A phenylalanine on a strand of the Hyphomicrobiales RNA 2',3'-cyclic phosphodiesterase offers a greasy foothold in a site otherwise rich in arginines. Facing it is an acidic, helical minibinder of 94 residues.

Target: MPRLFTGLEIPPEIGEALARCRGGLPGARWIEPEDYHITLRFLGDVDGTVADDLCEGLAEARPRGPIPVTLEGLSSFGGDKPRALFAAVAAVPDLVDLQAEQERITRRAGAEPERRKFTPHVTLARLRREASPEAVAMYLSQAPLFEPLRFTASRVALFSARESTGGGPYVTEAVFPFA

Starting binder: DEEEIAIMLFILEELEWEFLNIYEELKMLDESGDMSEEDREMFKEAKEFIKEFEQLKEDENGGEEGEPEESLDELMKRYDDMEDFMDQLDEENQ

In silico complex, binder last:
């Protein structure tokens, strides 16, 4: 039961900057900085043939240049029932095209169609019900000034969530450079 | 809206995987005969939760290809039920 997904790694310096946002919110289950990522495609518990075909397709993908990634700011999801704290990622054309390629490769390997709209983000915390909407609003209003964080992505990673029991750990099974 | 639903689906799927990781560990302990009384009670509760959770997910999804998508309220309920259960497991494991 490999629980696979593809994604972009977060460079350590970006992860450290995001980690400064941790704390000060009752009810938050904070993700560890080493487990931050941008999900491109969930795969799940695919069998070994599908996993092998996926890896082959990722390795044979056409070369592409580095992709600029911008983390635009902190947000919460859930409105009156906040359930996640995340950094929104700019959905620039090169990133959207990368995700569409992930979808095609994954489909050719035998996975079911992804029906979720691609909404790139970095989850910082999952929120329990104890994280009241007032507390989340206060947290966001008082959070350190969040200047956009930028880096370039140069590879796709294949992750396993098999060992995850609370927003990690995610194990890197393979990496696929763009070039 | 569409973006909120997509993010919630990603987070819920990760949470479901975490539950299944714990459930599979308990199942292996049961098969090996190494369960403590506490672990046995957790496994019994996990078996009931997975049965109820799978049924609820199927009912909301309509079962077959081309099914209506879950509403945000339905997704939130599944998330809350799973988080509550995971918190219960953490308390019993402490």
């Amino acid at each position: 039961m490999p629980r696979l997904f593809t994604g972009l790694e977060i460079p350590p310096e970006i992860g450290e900057a995001l980690a400064r946002c941790r704390g000060g919110l009752p009810g938050a289950r904070w993700i560890e900085p080493e487990d931050y990522h941008i999900t491109l495609r969930f795969l799940g518990d695919v069998d070994g043939t599908v996993a092998d075909d996926l890896c082959e397709g990722l390795a044979e993908a056409r070369p592409r240049g580095p992709i600029p990634v911008t983390l635009e700011g902190l947000s919460s999801f859930g409105g009156d029932k906040p359930r996640a704290l995340f950094a929104a990622v700019a959905a620039v054309p090169d990133l959207v095209d990368l995700q569409a390629e992930q979808e095609r490769i994954t489909r050719r390997a035998g996975a079911e169609p992804e029906r979720r709209k691609f909404t790139p983000h970095v989850t910082l915390a999952r929120l329990r019900r104890e994280a009241s909407p007032e507390a989340v609003a206060m947290y966001l209003s008082q959070a350190p000034l969040f200047e956009p964080l930028r880096f370039t992505a140069s590879r796709v990673a294949l992750f396993s969530a098999r060992e995850s029991t609370g927003g990690g750990p995610y194990v890197t099974e393979a990496v696929f450079p763009f070039a | 809206d569409e973006e909120e639903i997509a993010i919630m689906l990603f987070i819920l799927e990760e949470l479901e995987w975490e539950f299944l990781n714990i459930y599979e560990e308990l199942k292996m302990l049961d098969e090996s005969g190494d369960m403590s009384e506490e672990d046995r009670e957790m496994f019994k509760e996990a078996k009931e939760f997975i049965k109820e959770f799978e049924q609820l997910k199927e009912d909301e999804n309509g079962g077959e290809e081309g099914e209506p998508e879950e509403s945000l309220d339905e997704l939130m309920k599944r998330y809350d039920d799973m988080e509550d259960f995971m918190d219960q497991l953490d308390e019993e494991n402490q």

That phenylalanine is the target's F42, and the binder's first helix lies across it. All structures and binding changes here are predictions from a computational model, not measurements. Each variant makes replacements in the binder and is compared with the template, the best design so far.

## Variant 1: position 10

F10->D, in helix 1, is expected to enhance affinity. The phenylalanine rests against the target's F42, R116 and H121. Aspartate still touches F42 and H121 and forms a salt bridge with R116, so charge pairing probably suits this spot better than a ring. This becomes the template.

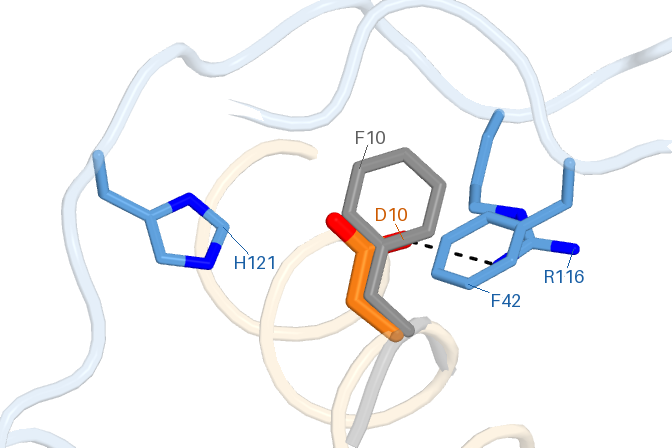
F10->D beside the target's F42, R116 and H121, with the old side chain gray, the new one orange and target residues blue. Throughout, dashed lines are the polar contacts of just the one model drawn; the text follows the consensus of the predictions, so the two can differ.

## Variant 2: positions 24, 76 and 84

Together, E24->Y, M76->W and D84->W score far below the template. In helix 3, tryptophan 76 keeps methionine's contact with the target's F77. The other replacements give up salt bridges to the target's R3 and R129 and find no lasting partners, a likely source of the loss.

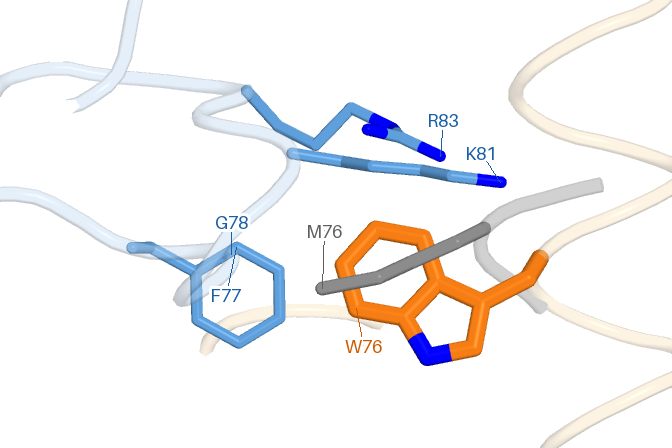
M76->W with the target's F77, G78, K81 and R83.

## Variant 3: position 80

With D80->F in helix 3, predicted binding is sharply reduced. The aspartate pairs with the target's R83 and lies against R129. The model cannot place the variant reliably, but a neutral ring is plausibly a poor substitute for an acid between arginines.

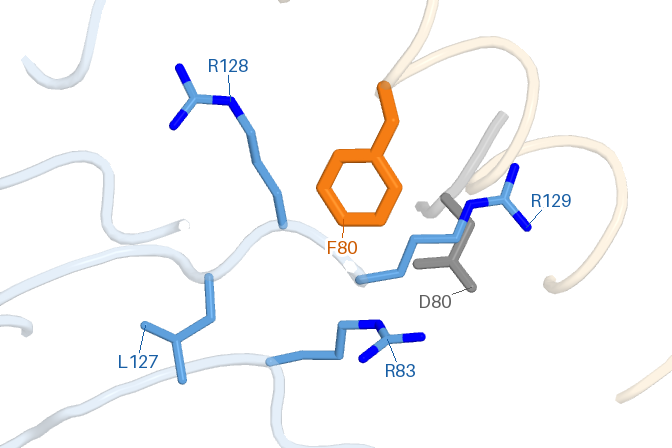
D80->F overlaid on the earlier pose, near the target's R83, R128 and R129.

## Variant 4: positions 20, 80 and 87

The combination L20->E, D80->E and D87->E ranks worse. Binder E20 gains a salt bridge to the target's R3 but approaches the like-charged D45. In helix 3, E80 keeps the target's R83, adds K81 and leaves R129, while E87 keeps R128 but loses R29. Acid length may matter, though no replacement is isolated.

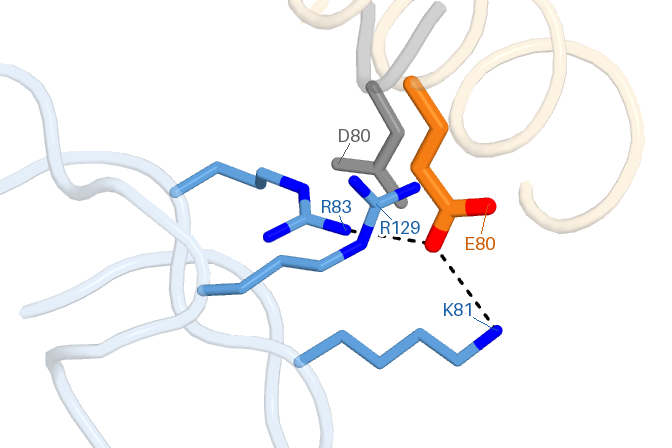
D80->E with the target's K81, R83 and R129.

## Variant 5: position 18

E18->P is predicted to bind much more weakly. The glutamate forms a salt bridge with the target's R126 and hydrogen bonds with S164 and the G167 backbone. Proline merely leans on S164 and T165 and, lacking a backbone NH, probably also disturbs helix 1.

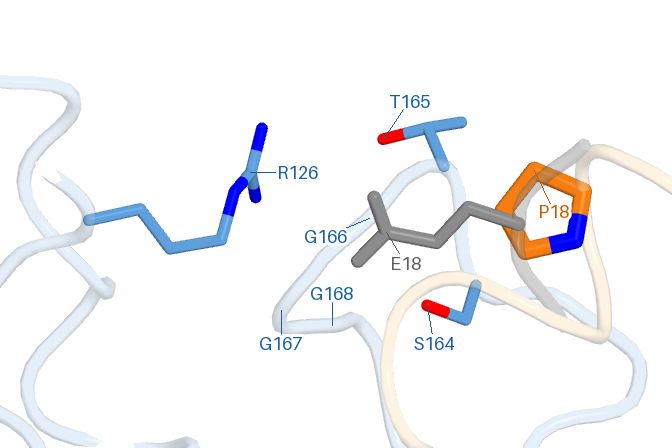
E18->P with the target's R126 and the loop from S164 to G168.

## Variant 6: positions 7, 17 and 83

I7->L, W17->P and E83->I rank far worse, and the binder shifts on the target. The tryptophan in helix 1 covers a patch including the target's R3, F5, F42 and A161, whereas proline reaches only S164. Binder L7 loses the target's F77, and I83 forfeits salt bridges to R29 and R126. Uncovering the aromatic patch is one likely cost.

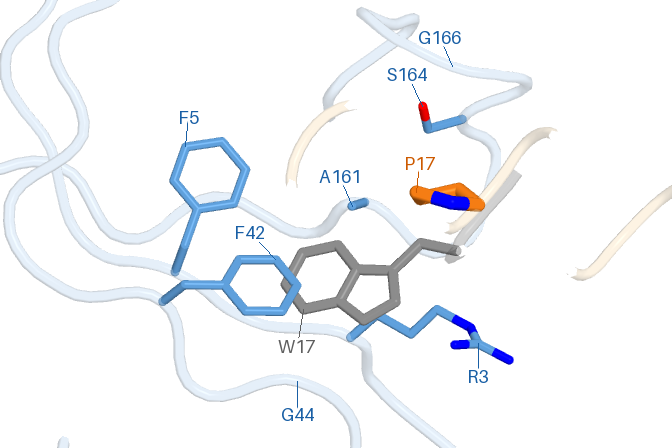
W17->P with the target's R3, F5, F42, A161 and S164.

## Variant 7: positions 10, 14 and 90

D10->P, E14->I and D90->N are expected to reduce affinity greatly, and no trustworthy complex emerges. They remove the acid paired with the target's R116 and the glutamate hydrogen-bonded to H37, while putting proline into helix 1. Binder D90 has no stable contact to lose, so suspicion falls on the other two.

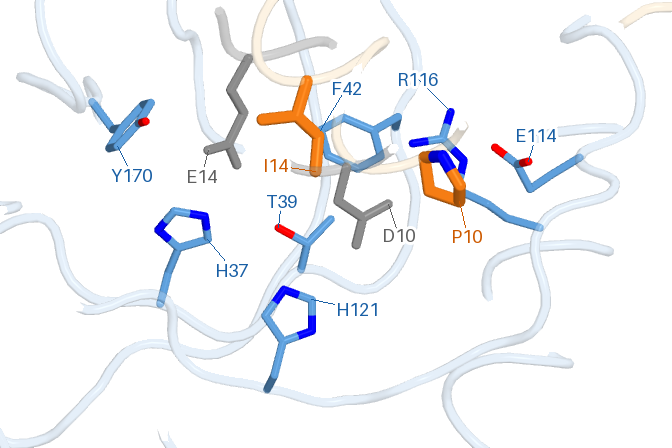
E14->I and D10->P overlaid on the earlier pose, near the target's H37, F42, R116 and H121.

## Variant 8: position 4

E4->M leaves predicted binding essentially unchanged. Both side chains touch the target's F77 from the start of helix 1, suggesting that extra hydrophobicity buys little here. The template stays as it is.

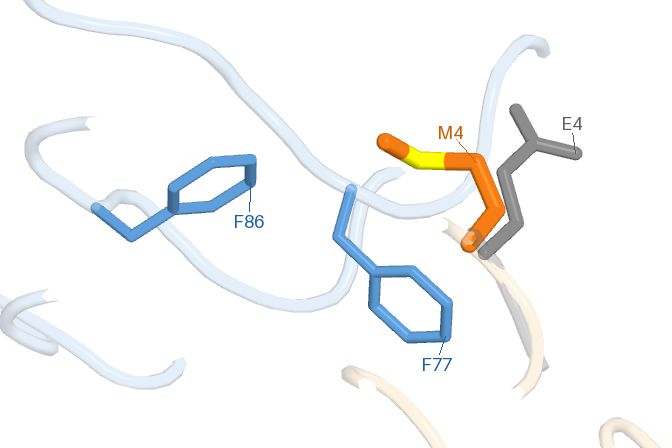
E4->M with the target's F77 and F86.

## Variant 9: positions 17, 77 and 79

W17->F, K77->D and Y79->W score above the template. Phenylalanine covers nearly the same patch as tryptophan. In helix 3, the binder's K77 has no steady partner, but aspartate forms salt bridges with the target's K81, R83 and R129. Binder W79 stays against R126 while losing tyrosine's hydrogen bonds to the target backbone. The charge reversal is a plausible, unproven explanation, and all three carry forward.

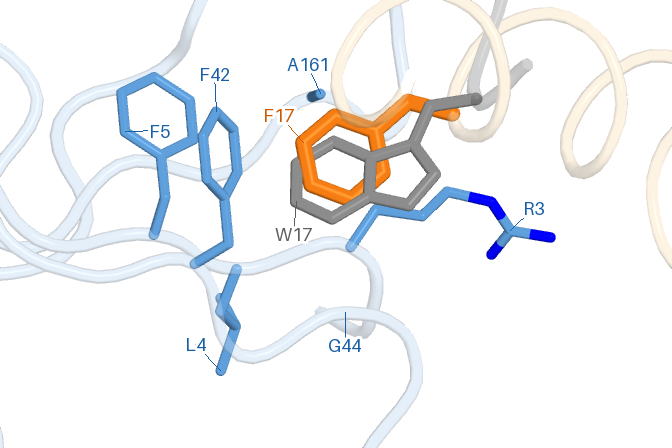
W17->F with the target's R3, F5, F42, G44 and A161.

## Variant 10: position 73

D73->F ranks about level with the template and is not kept. This helix 3 position trades salt bridges with the target's K81 and R83 for ring contacts with those residues and G78. The exchange seems roughly even.

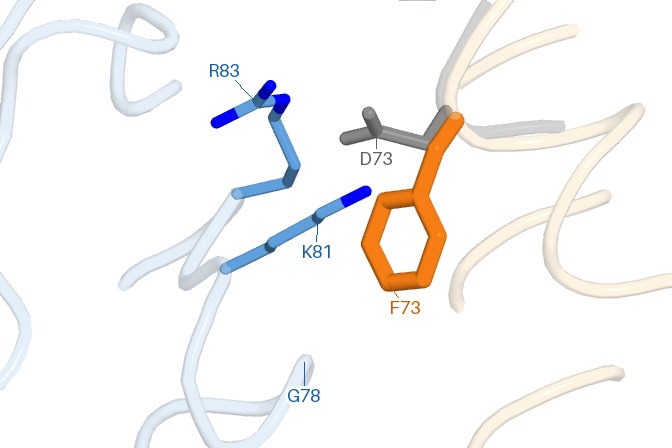
D73->F with the target's G78, K81 and R83.

## Variant 11: positions 11, 20 and 76

Predicted binding is improved by I11->T, L20->E and M76->F. Binder position 11 moves from the target's A84 and R126 to F77, which the new ring at 76 also meets while staying against R83. Binder E20 remains beside the target's R3, though near the acidic D45. Elsewhere, binder E14 and E18 gain salt bridges to R126. The credit cannot be divided, and the set becomes the template.

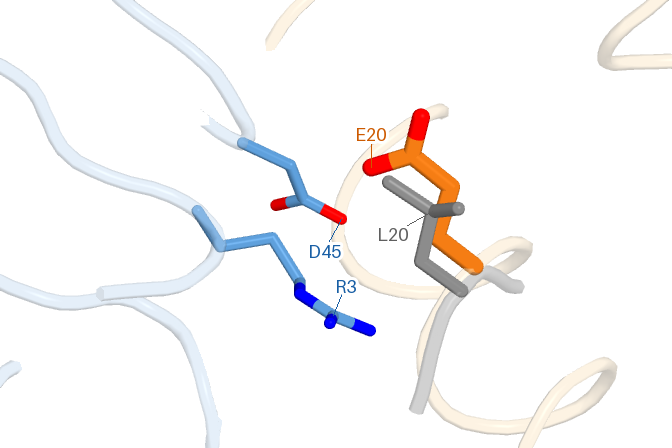
L20->E with the target's R3 and D45.

## Variant 12: positions 7, 21 and 28

I7->L, N21->H and M28->D, all in helix 1, are expected to reduce affinity. Leucine keeps isoleucine's partners, and position 28 has no steady contact either way. Asparagine hydrogen-bonds to the target's R3 and the backbone of A161, R162 and S164. Histidine retains only the R162 bond, and its new contacts with E163 and P169 may not compensate.

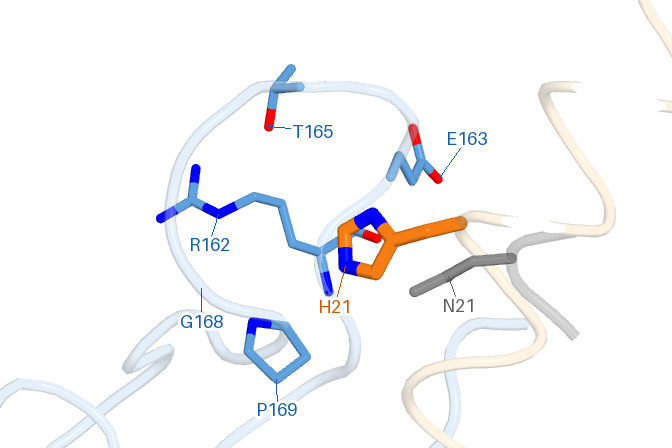
N21->H with the target's R162, E163 and P169, the old binder overlaid on the new pose.

## Variant 13: positions 11, 14 and 20

The variant with T11->Y, E14->Y and E20->D is predicted to bind more weakly. Both tyrosines add contacts, Y11 with the target's R83 and R126, and Y14 with F5 and T39. However, position 14 loses its salt bridge to R126, and the shorter D20 leaves R3 while staying near D45. Those losses may outweigh the added bulk.

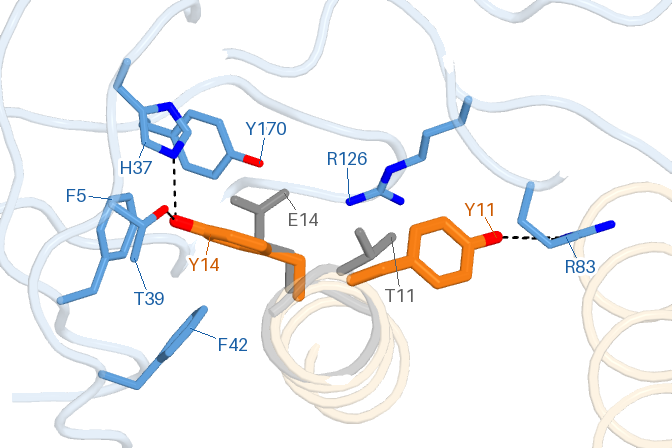
E14->Y and T11->Y with the target's F5, H37, T39, F42, R83 and R126.

## Variant 14: positions 20, 21 and 79

E20->Y, N21->W and W79->D score far below the template, with no dependable placement of the binder. The old W79 only grazes the target, whereas E20 touches the target's R3 and N21 bonds to the loop around R162. Large rings may crowd that corner, and losing tryptophan could also unsettle the binder's fold.

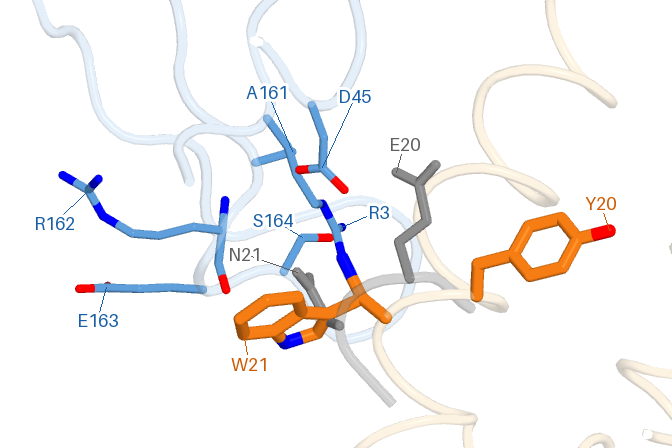
N21->W and E20->Y with the target's R3, D45 and A161 to S164.

## Variant 15: positions 2, 20 and 61

E2->P, E20->P and N61->Y rank much worse. Binder position 2 lets go of the target's K117, and position 20 hardly reaches R3. In helix 2, tyrosine exchanges a hydrogen bond to the target's P113 backbone for contact with R115. Proline at 20 may also distort helix 1.

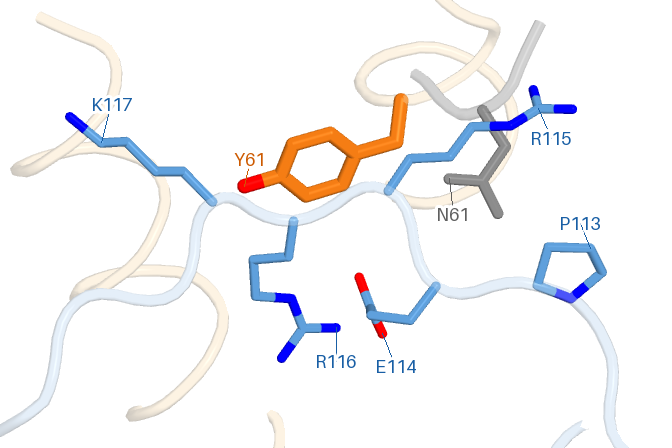
N61->Y with the target's loop from P113 to K117.

## Variant 16: positions 2, 60 and 76

With E2->F, E60->V and F76->D, predicted binding is greatly reduced. Binder F2 only brushes the target's K117, and V60 in helix 2 drops a marginal contact with R115. Binder D76 gains a salt bridge to R83 but abandons the target's F77, hinting that this position prefers a hydrophobe.

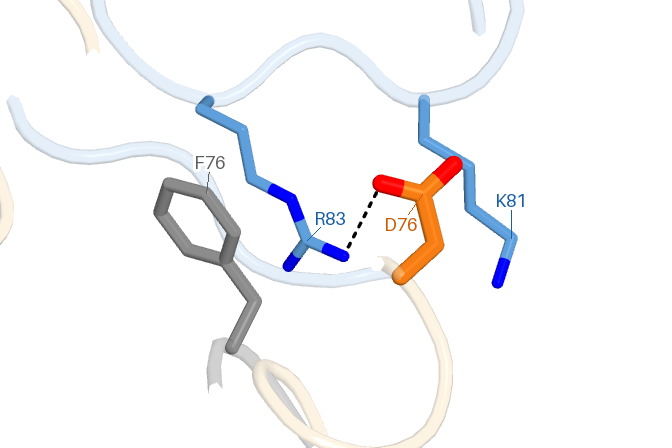
F76->D with the target's K81 and R83, the old binder overlaid on the new pose.

## What the target wants

The best design is variant 11, which ranks far better than the start and has a confidently predicted interface. It carries F10->D, I11->T, W17->F, L20->E, M76->F, K77->D and Y79->W.

Final binder: DEEEIAIMLDTLEELEFEFENIYEELKMLDESGDMSEEDREMFKEAKEFIKEFEQLKEDENGGEEGEPEESLDELFDRWDDMEDFMDQLDEENQ

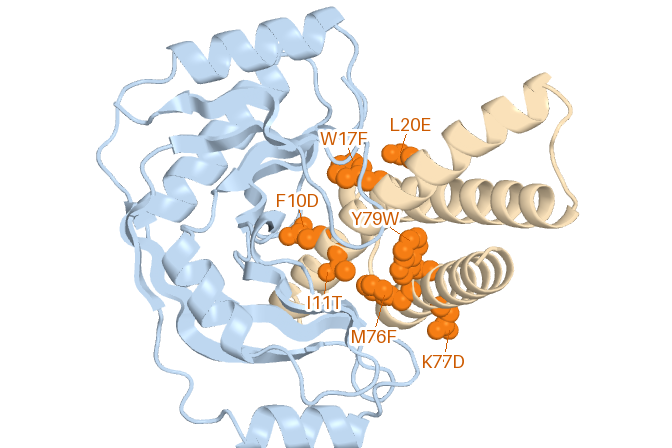
The final complex, with the target pale blue, the binder pale orange and the changed side chains as orange spheres.

The predictions favor an unbroken helix 1 with an aromatic residue at 17 over the target's F5 and F42, and hydrophobes at binder positions 7 and 76 against the target's F77. Around these, they favor acids at 10 for the target's R116, at 14 and 18 for R126, and at 24 for R3, plus asparagine at 21 to bond with the target's loop backbone. Helix 3 fares best with acids at 77, 80, 83, 84 and 87, facing the target's K81, R83, R29, R128 and R129.

Binder positions 4 and 73 appear tolerant. Elsewhere, the predictions argue against prolines within helix 1, bulky rings at 21, and exchanging well-paired acids for hydrophobes, especially at 80. Apart from positions 10, 18 and 80, these preferences rest on modelled contacts and grouped replacements, so they are less certain.